User: The target is a DUF4232 domain-containing protein from Streptomyces.

Target sequence: MLLTATNTGSVPCNAYGAPYLRWDDGQAATTFLEASKPQAVLTLAPGESAYAGIMYQSADGSGSEGHTARALGVLFGNRAGDGSTGPSVRLTLPNGGVHTDSSAWVTYWQSRSEDALAW

Starting minibinder sequence: QLEFDEAQVERVVEVLRELAAEDPRYAAVPIFILHLDESNPYYLEFPSDDPESEAVQREIIARVREALANQ

Predicted starting complex, target first:
Amino acid sequence: MLLTATNTGSVPCNAYGAPYLRWDDGQAATTFLEASKPQAVLTLAPGESAYAGIMYQSADGSGSEGHTARALGVLFGNRAGDGSTGPSVRLTLPNGGVHTDSSAWVTYWQSRSEDALAW
Amino acid sequence: QLEFDEAQVERVVEVLRELAAEDPRYAAVPIFILHLDESNPYYLEFPSDDPESEAVQREIIARVREALANQ
């Protein structure tokens, strides 16, 4: 699953780290896939996009506490890397929801969709 | 929060450009459009939690919502 964030403002904007994702009203943010961390901070000019790859659950069956989630809460990371900034946006999940568990993960923001989907 | 469909994306982008040209307060606000693939809705997101921009963010949402309702 691919999350796209397009800078539609009038100023350059940084996409720090990875998106903080919460499934429905879950309290823990989704695990970041550390291997996907880019070497430099992603700066988006107006009209440019950042991409994050999202996996509902790992194929190896390692997850626990599975459920069907209908919404995905999205927050952006702050510059310091120790929390989120801005209000949460609650996205509707496709197909009436997805089955997710503790093995779900999200990539760091990527400048190319192919890099977000390589995992 | 403001959500819209794919057919409305071009209009939303146009309205945001018009607002930025109208007033520097709107131009200064960071704005993303979020989209989850295979999903129809698109969403406005404001990555800043600056309290001074919160009122401006609400104004932007209201102006975009009004423009979409008049389509």

Advisor: All structures and effects described here come from a prediction model rather than measurement, and real binding may differ.

User: What do the binder substitutions I31T, P41R and E45Q do in the first trial?

Advisor: Together they are expected to enhance affinity, and this design becomes the baseline. Thr31 keeps isoleucine's backbone hydrogen bonds to the target's Thr8 and Gly9 and adds side-chain ones. Gln45 still lies against the target's Phe76 and Val89, but now hydrogen-bonds to the backbone of Val74 and Pro87, plausibly because its amide can donate where glutamate cannot. Arg41 makes no lasting contact.

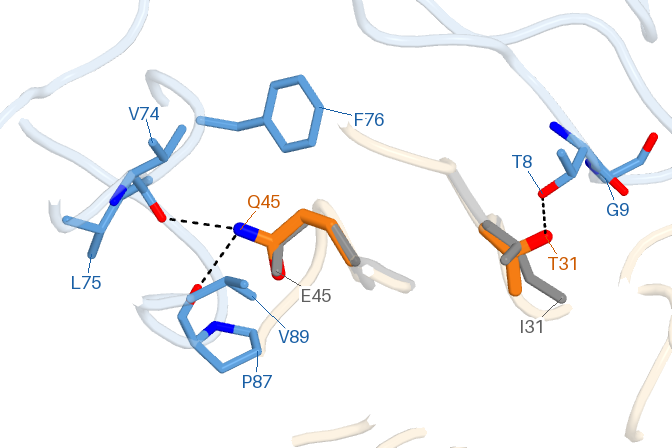
I31T and E45Q near target Thr8, Gly9, Val74, Phe76 and Pro87, with old side chains gray, new ones orange and target residues blue. In every panel, a dashed line is a polar contact in that particular model; the text follows the consensus of the predictions, so the two can differ.

User: What about T31S, F32Q and I33E?

Advisor: Predicted binding is greatly reduced, so the baseline stays. Phe32, on the binder's first strand, fills a patch formed by the target's Ala5, Thr6, Asn7, Cys13, Leu44 and Phe76. Glutamine loses Ala5, Asn7 and Leu44, and probably suits this partly hydrophobic site poorly. Ser31 and Glu33 preserve the backbone pairing.

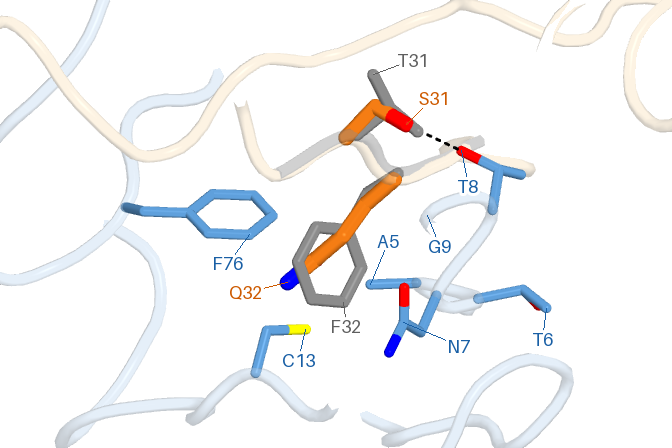
F32Q and T31S beside target Ala5, Asn7, Thr8, Cys13 and Phe76.

User: And L34I, D37N and S48D?

Advisor: This design is predicted to bind better and is carried forward. Ile34 keeps leucine's contacts with the target's Ala5, Val74 and Val89 and adds Leu91, which may mean a closer hydrophobic fit. Asn37 retains the hydrogen bonds to target Leu2 but leaves Met1. Asp48, like serine, only grazes the target.

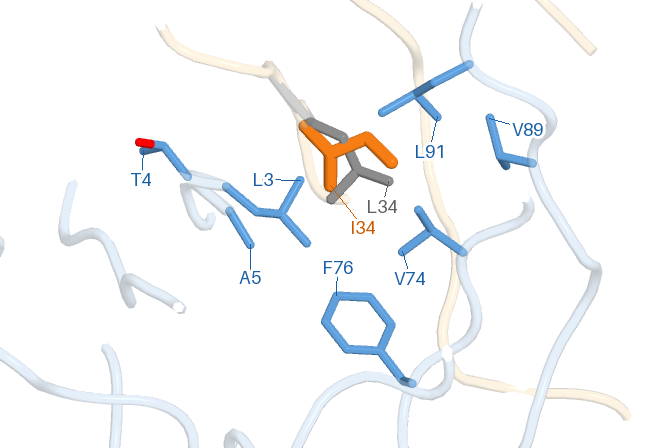
L34I among target Ala5, Val74, Val89 and Leu91.

User: How do E6D, V29M and Y42R fare?

Advisor: Predicted binding is essentially unchanged, and they are not kept. None of the original residues engages the target consistently, and afterwards only Met29 brushes target Gly9.

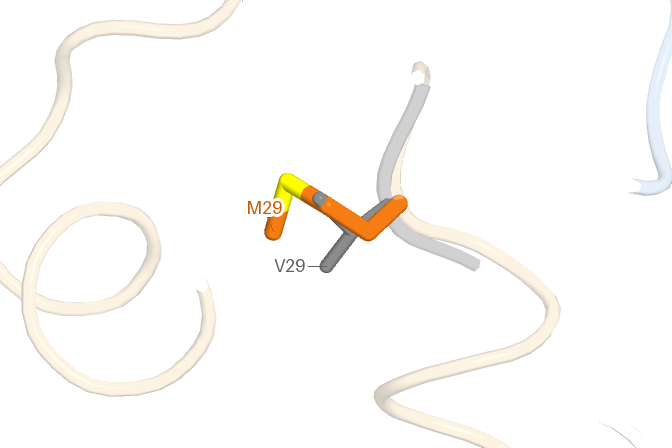
V29M, with no target residue close enough to draw.

User: What happens with Q1M, I33A and R41K?

Advisor: They are expected to reduce affinity and are dropped. The binder's new Met1 cannot make glutamine's side-chain hydrogen bond to the backbone of target Arg90. Ala33 stays paired with target Thr6 but no longer reaches Thr8, and Lys41 loosens the contact arginine has by now formed with target Thr92. These small losses may add up.

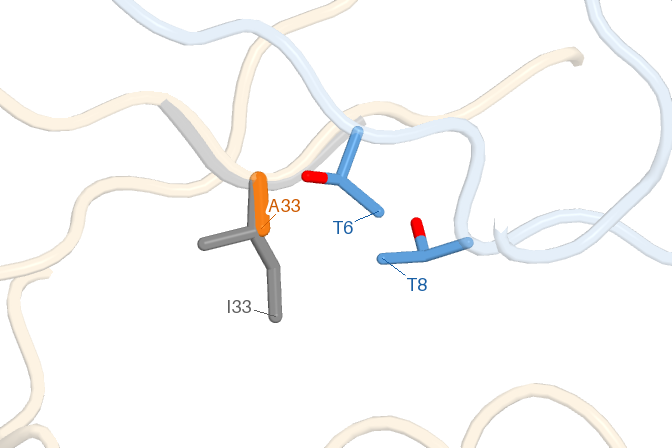
I33A next to target Thr6 and Thr8.

User: What comes of I34M, N37H and F46M?

Advisor: Affinity is expected to stay about the same, as does the baseline. Met34 trades the target's Val74, Val89 and Leu91 for Leu3 and Phe76, remaining among hydrophobic neighbors. His37 keeps the backbone pairing with target Leu2 but loses a side-chain hydrogen bond, and Met46 eases away from target Pro87. New contacts from the binder's Glu38 and Ser39 may compensate.

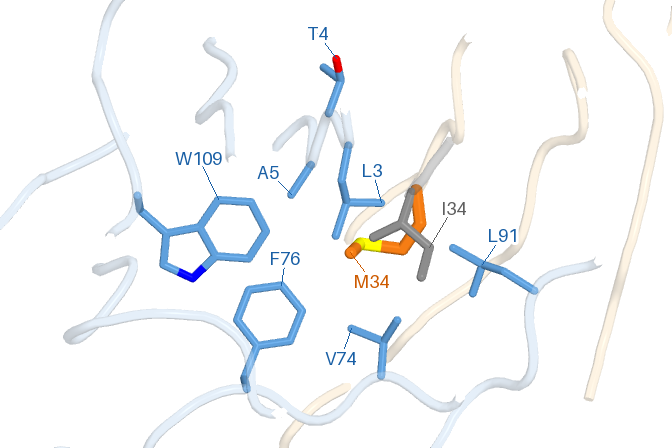
I34M among target Leu3, Ala5, Val74, Phe76 and Leu91.

User: How about D5S, V29M and N37R?

Advisor: Predicted binding is improved, making this the baseline. Arg37, in the loop after the first strand, gives up asparagine's side-chain hydrogen bond to target Leu2, but keeps the backbone pairing and is long enough to reach Leu117 on a target helix. The binder's Glu38 and Ser39 gain hydrogen bonds to the backbone of target Leu2 and Thr92, respectively. Ser5 and Met29 stay off the interface, so Arg37 is the likeliest contributor, though it is not tested alone.

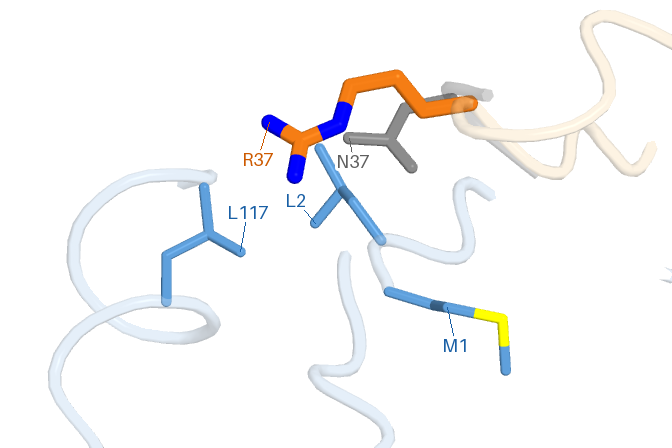
N37R near target Met1, Leu2 and Leu117.

User: What is the effect of P30I, F32Q and F46A?

Advisor: The design is predicted to bind worse and is set aside. Ile30 meets target Cys13 as proline does, but Gln32 only skims the phenylalanine's patch, and Ala46 loses target Pro87. Removing both aromatic rings probably leaves less nonpolar surface buried.

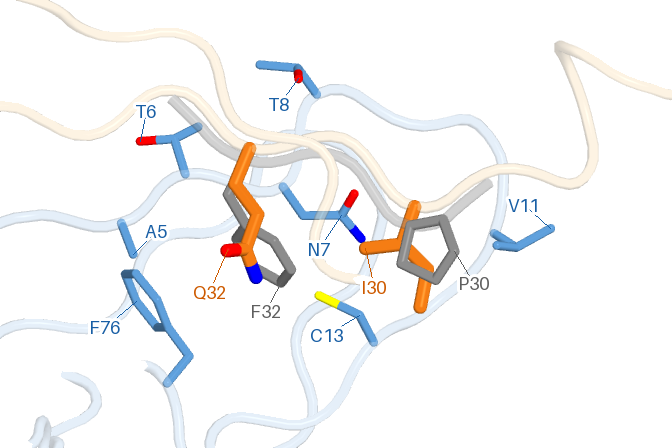
F32Q and P30I near target Thr6, Thr8, Cys13 and Phe76.

User: And Q1D, T31P and F32L?

Advisor: A large drop in affinity is expected, so the baseline holds. Pro31, which has no backbone NH to donate, loses the hydrogen bond with target Gly9. Leu32 keeps only the target's Asn7 and Phe76, and Asp1 still hydrogen-bonds to target Arg90 but no longer rests against it. The neighboring losses at 31 and 32 may loosen this end of the strand.

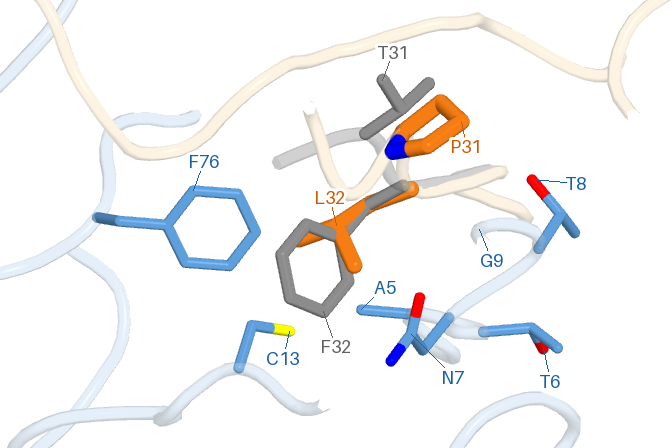
F32L and T31P beside target Asn7, Thr8, Gly9 and Phe76.

User: What do T31I, E38K and Q45G do?

Advisor: Predicted binding is reduced, and they are not adopted. Ile31 preserves the backbone bonds, but Lys38 loses glutamate's contacts with the target's Met1, Leu2 and Pro94. Gly45, on the second strand, has no side chain to bond with target Val74 and Pro87 or to cover Phe76 and Val89. Either loss could explain the decline.

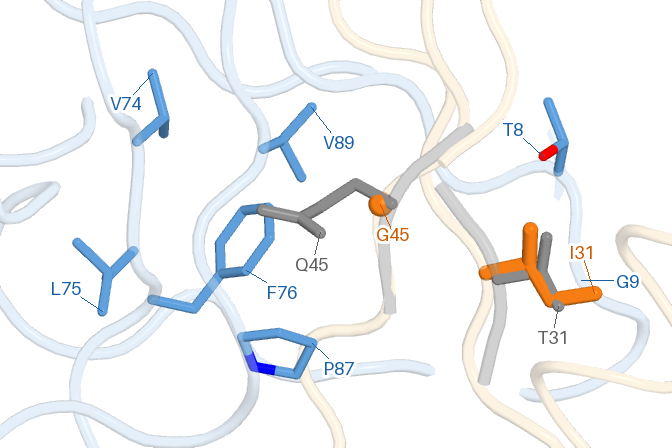
T31I and Q45G with target Thr8, Gly9, Val74, Phe76 and Pro87.

User: What about F32Y, L36I and Y43D?

Advisor: This combination is predicted to bind far worse and is discarded. Tyr32 keeps phenylalanine's contacts, and Ile36 keeps leucine's while adding target Leu72. The clearest loss is at 43, where tyrosine spans the target's Val89 and Leu91 and hydrogen-bonds to the Thr92 backbone. Aspartate retains only Val89 and puts a charge on a hydrophobic surface, a likely cost, although the other substitutions may contribute.

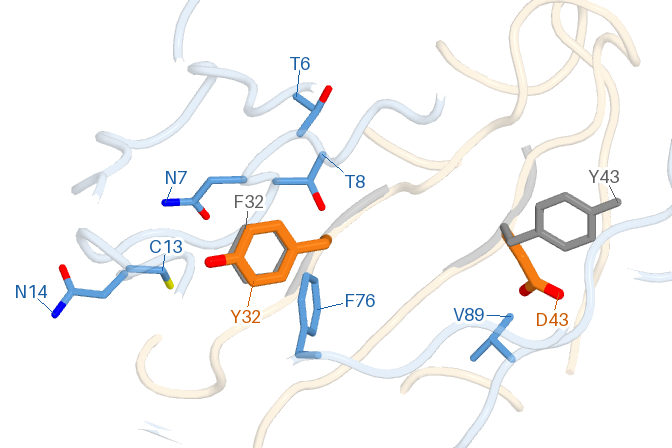
F32Y and Y43D near target Thr6, Asn7, Cys13, Phe76 and Val89.

User: How do T31Y, L36M and R37V turn out?

Advisor: They are expected to reduce affinity sharply, leaving the baseline in place. Tyr31 loses the backbone bond with target Gly9, and Met36 shifts from target Leu91 toward Leu3 and Ile54. Val37 falls short of target Leu117, while the binder's Glu38 loses its hydrogen bond to target Leu2. Both ends of the strand appear weakened.

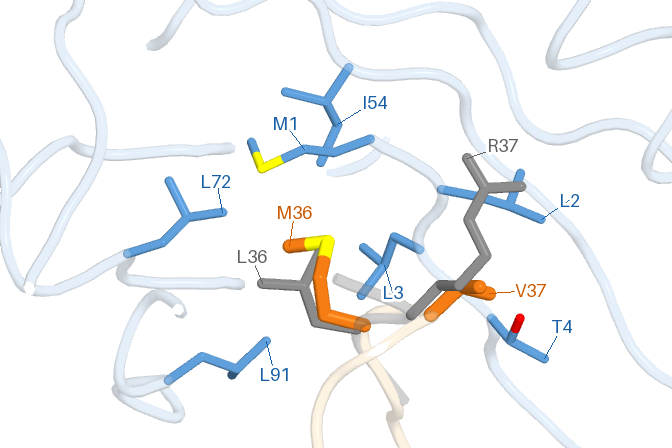
L36M and R37V among target Met1, Leu2, Leu3, Ile54 and Leu91.

User: And F32H, I34A and F46M?

Advisor: Affinity is expected to fall, so these are not kept. His32 holds most of the patch but loses target Ala5. Ala34 is too small to reach the target's Leu3, Ala5 and Leu91, and Met46 only brushes target Pro87. Since F46M also appears in a neutral trial, thinner packing at 32 and 34 is the likelier cause.

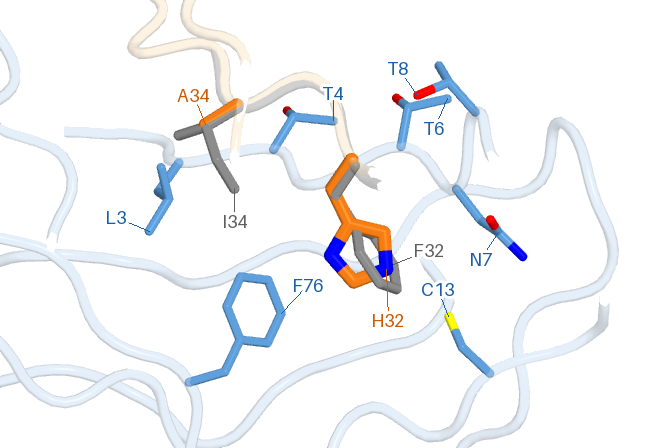
F32H and I34A near target Leu3, Thr4, Thr6, Cys13 and Phe76.

User: What happens with Q1S, M29Q and V64I?

Advisor: There is no clear change in predicted binding, and the baseline stays. Ser1 keeps target Val89 but loses Arg90, suggesting that this hydrogen bond is dispensable. Positions 29 and 64 remain away from the target.

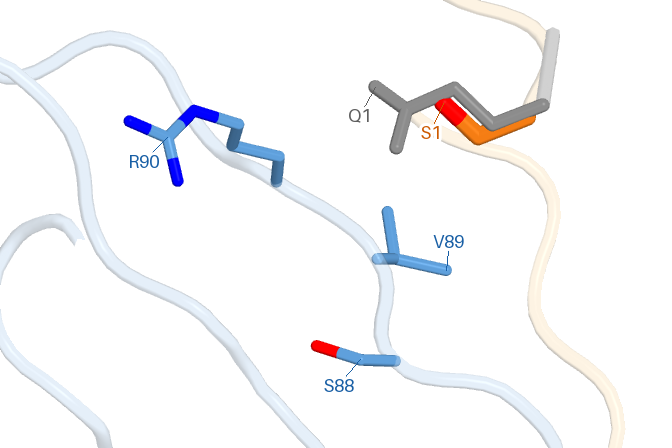
Q1S beside target Ser88, Val89 and Arg90.

User: How about F32L, H35Y and P47S?

Advisor: The design is predicted to bind worse and is dropped. Leu32 loses target Ala5, while Tyr35 keeps its backbone pairing with target Thr4 and adds packing there. Ser47 still touches target Phe76 but loses the backbone bonds to Thr85 and Gly86, perhaps because proline's rigidity shapes this binder loop.

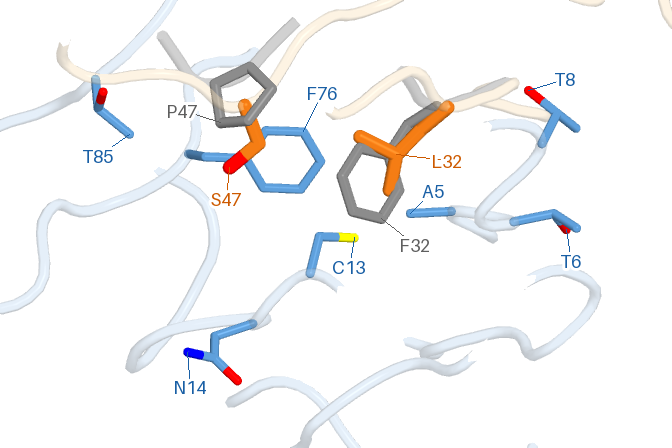
F32L and P47S near target Ala5, Cys13, Phe76 and Thr85.

User: What do Q1P, R25E and R37D do?

Advisor: Predicted binding is reduced, so the baseline stands. Pro1 leaves the target's Val89 and Arg90, and position 25 stays off the interface. Asp37 regains its starting contacts with target Met1 and Leu2 but loses Leu117, and the binder's Glu38 loses its Leu2 hydrogen bond, possibly through competition between adjacent acids.

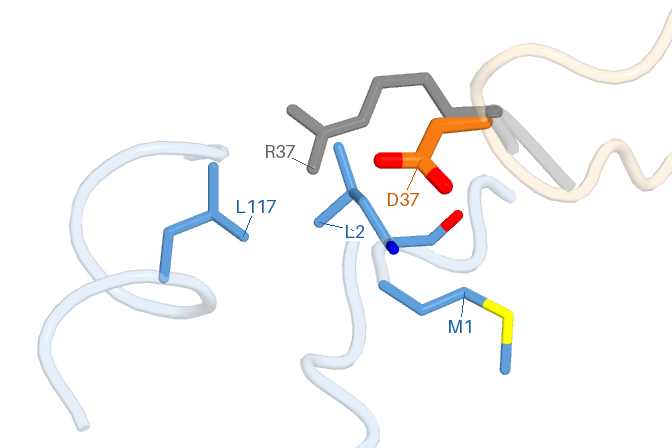
R37D near target Met1, Leu2 and Leu117.

User: Which design is best overall, and what does this target want?

Advisor: The design from the seventh trial is predicted to bind far better than the start, with a confidently modelled interface. It carries D5S, V29M, I31T, L34I, D37R, P41R, E45Q and S48D.

Final sequence: QLEFSEAQVERVVEVLRELAAEDPRYAAMPTFIIHLRESNRYYLQFPDDDPESEAVQREIIARVREALANQ

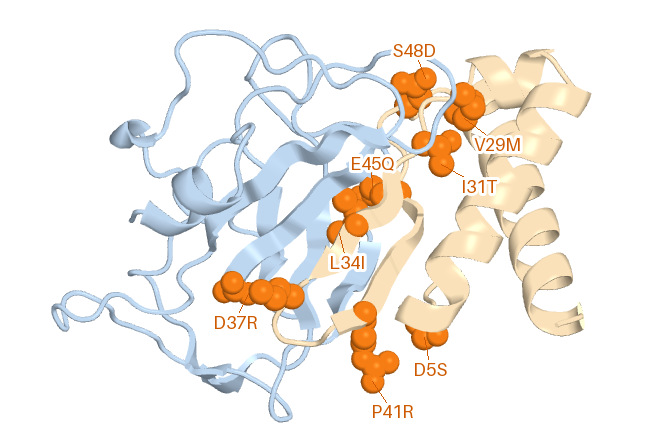
The final complex, with the target pale blue, the binder pale orange and side chains that differ from the start as orange spheres.

The predictions favor a binder whose residues 31 to 37 pair, backbone to backbone, with the target's stretch from Leu2 to Gly9. Along it, they favor threonine at 31, phenylalanine at 32, where every design with a replacement is predicted to bind worse, and sizeable hydrophobic side chains at 34 and 36. In the following loop, a long Arg37 reaches target Leu117 and Glu38 bonds to target Leu2. Beyond that, they favor Tyr43 over target Val89 and Leu91, a hydrogen-bond donor such as glutamine at 45, and Pro47 against target Phe76.

They disfavor proline or tyrosine at 31, alanine at 34, lysine at 38, aspartate at 43 and glycine at 45. Because every trial combines substitutions, these preferences for individual positions remain inferences.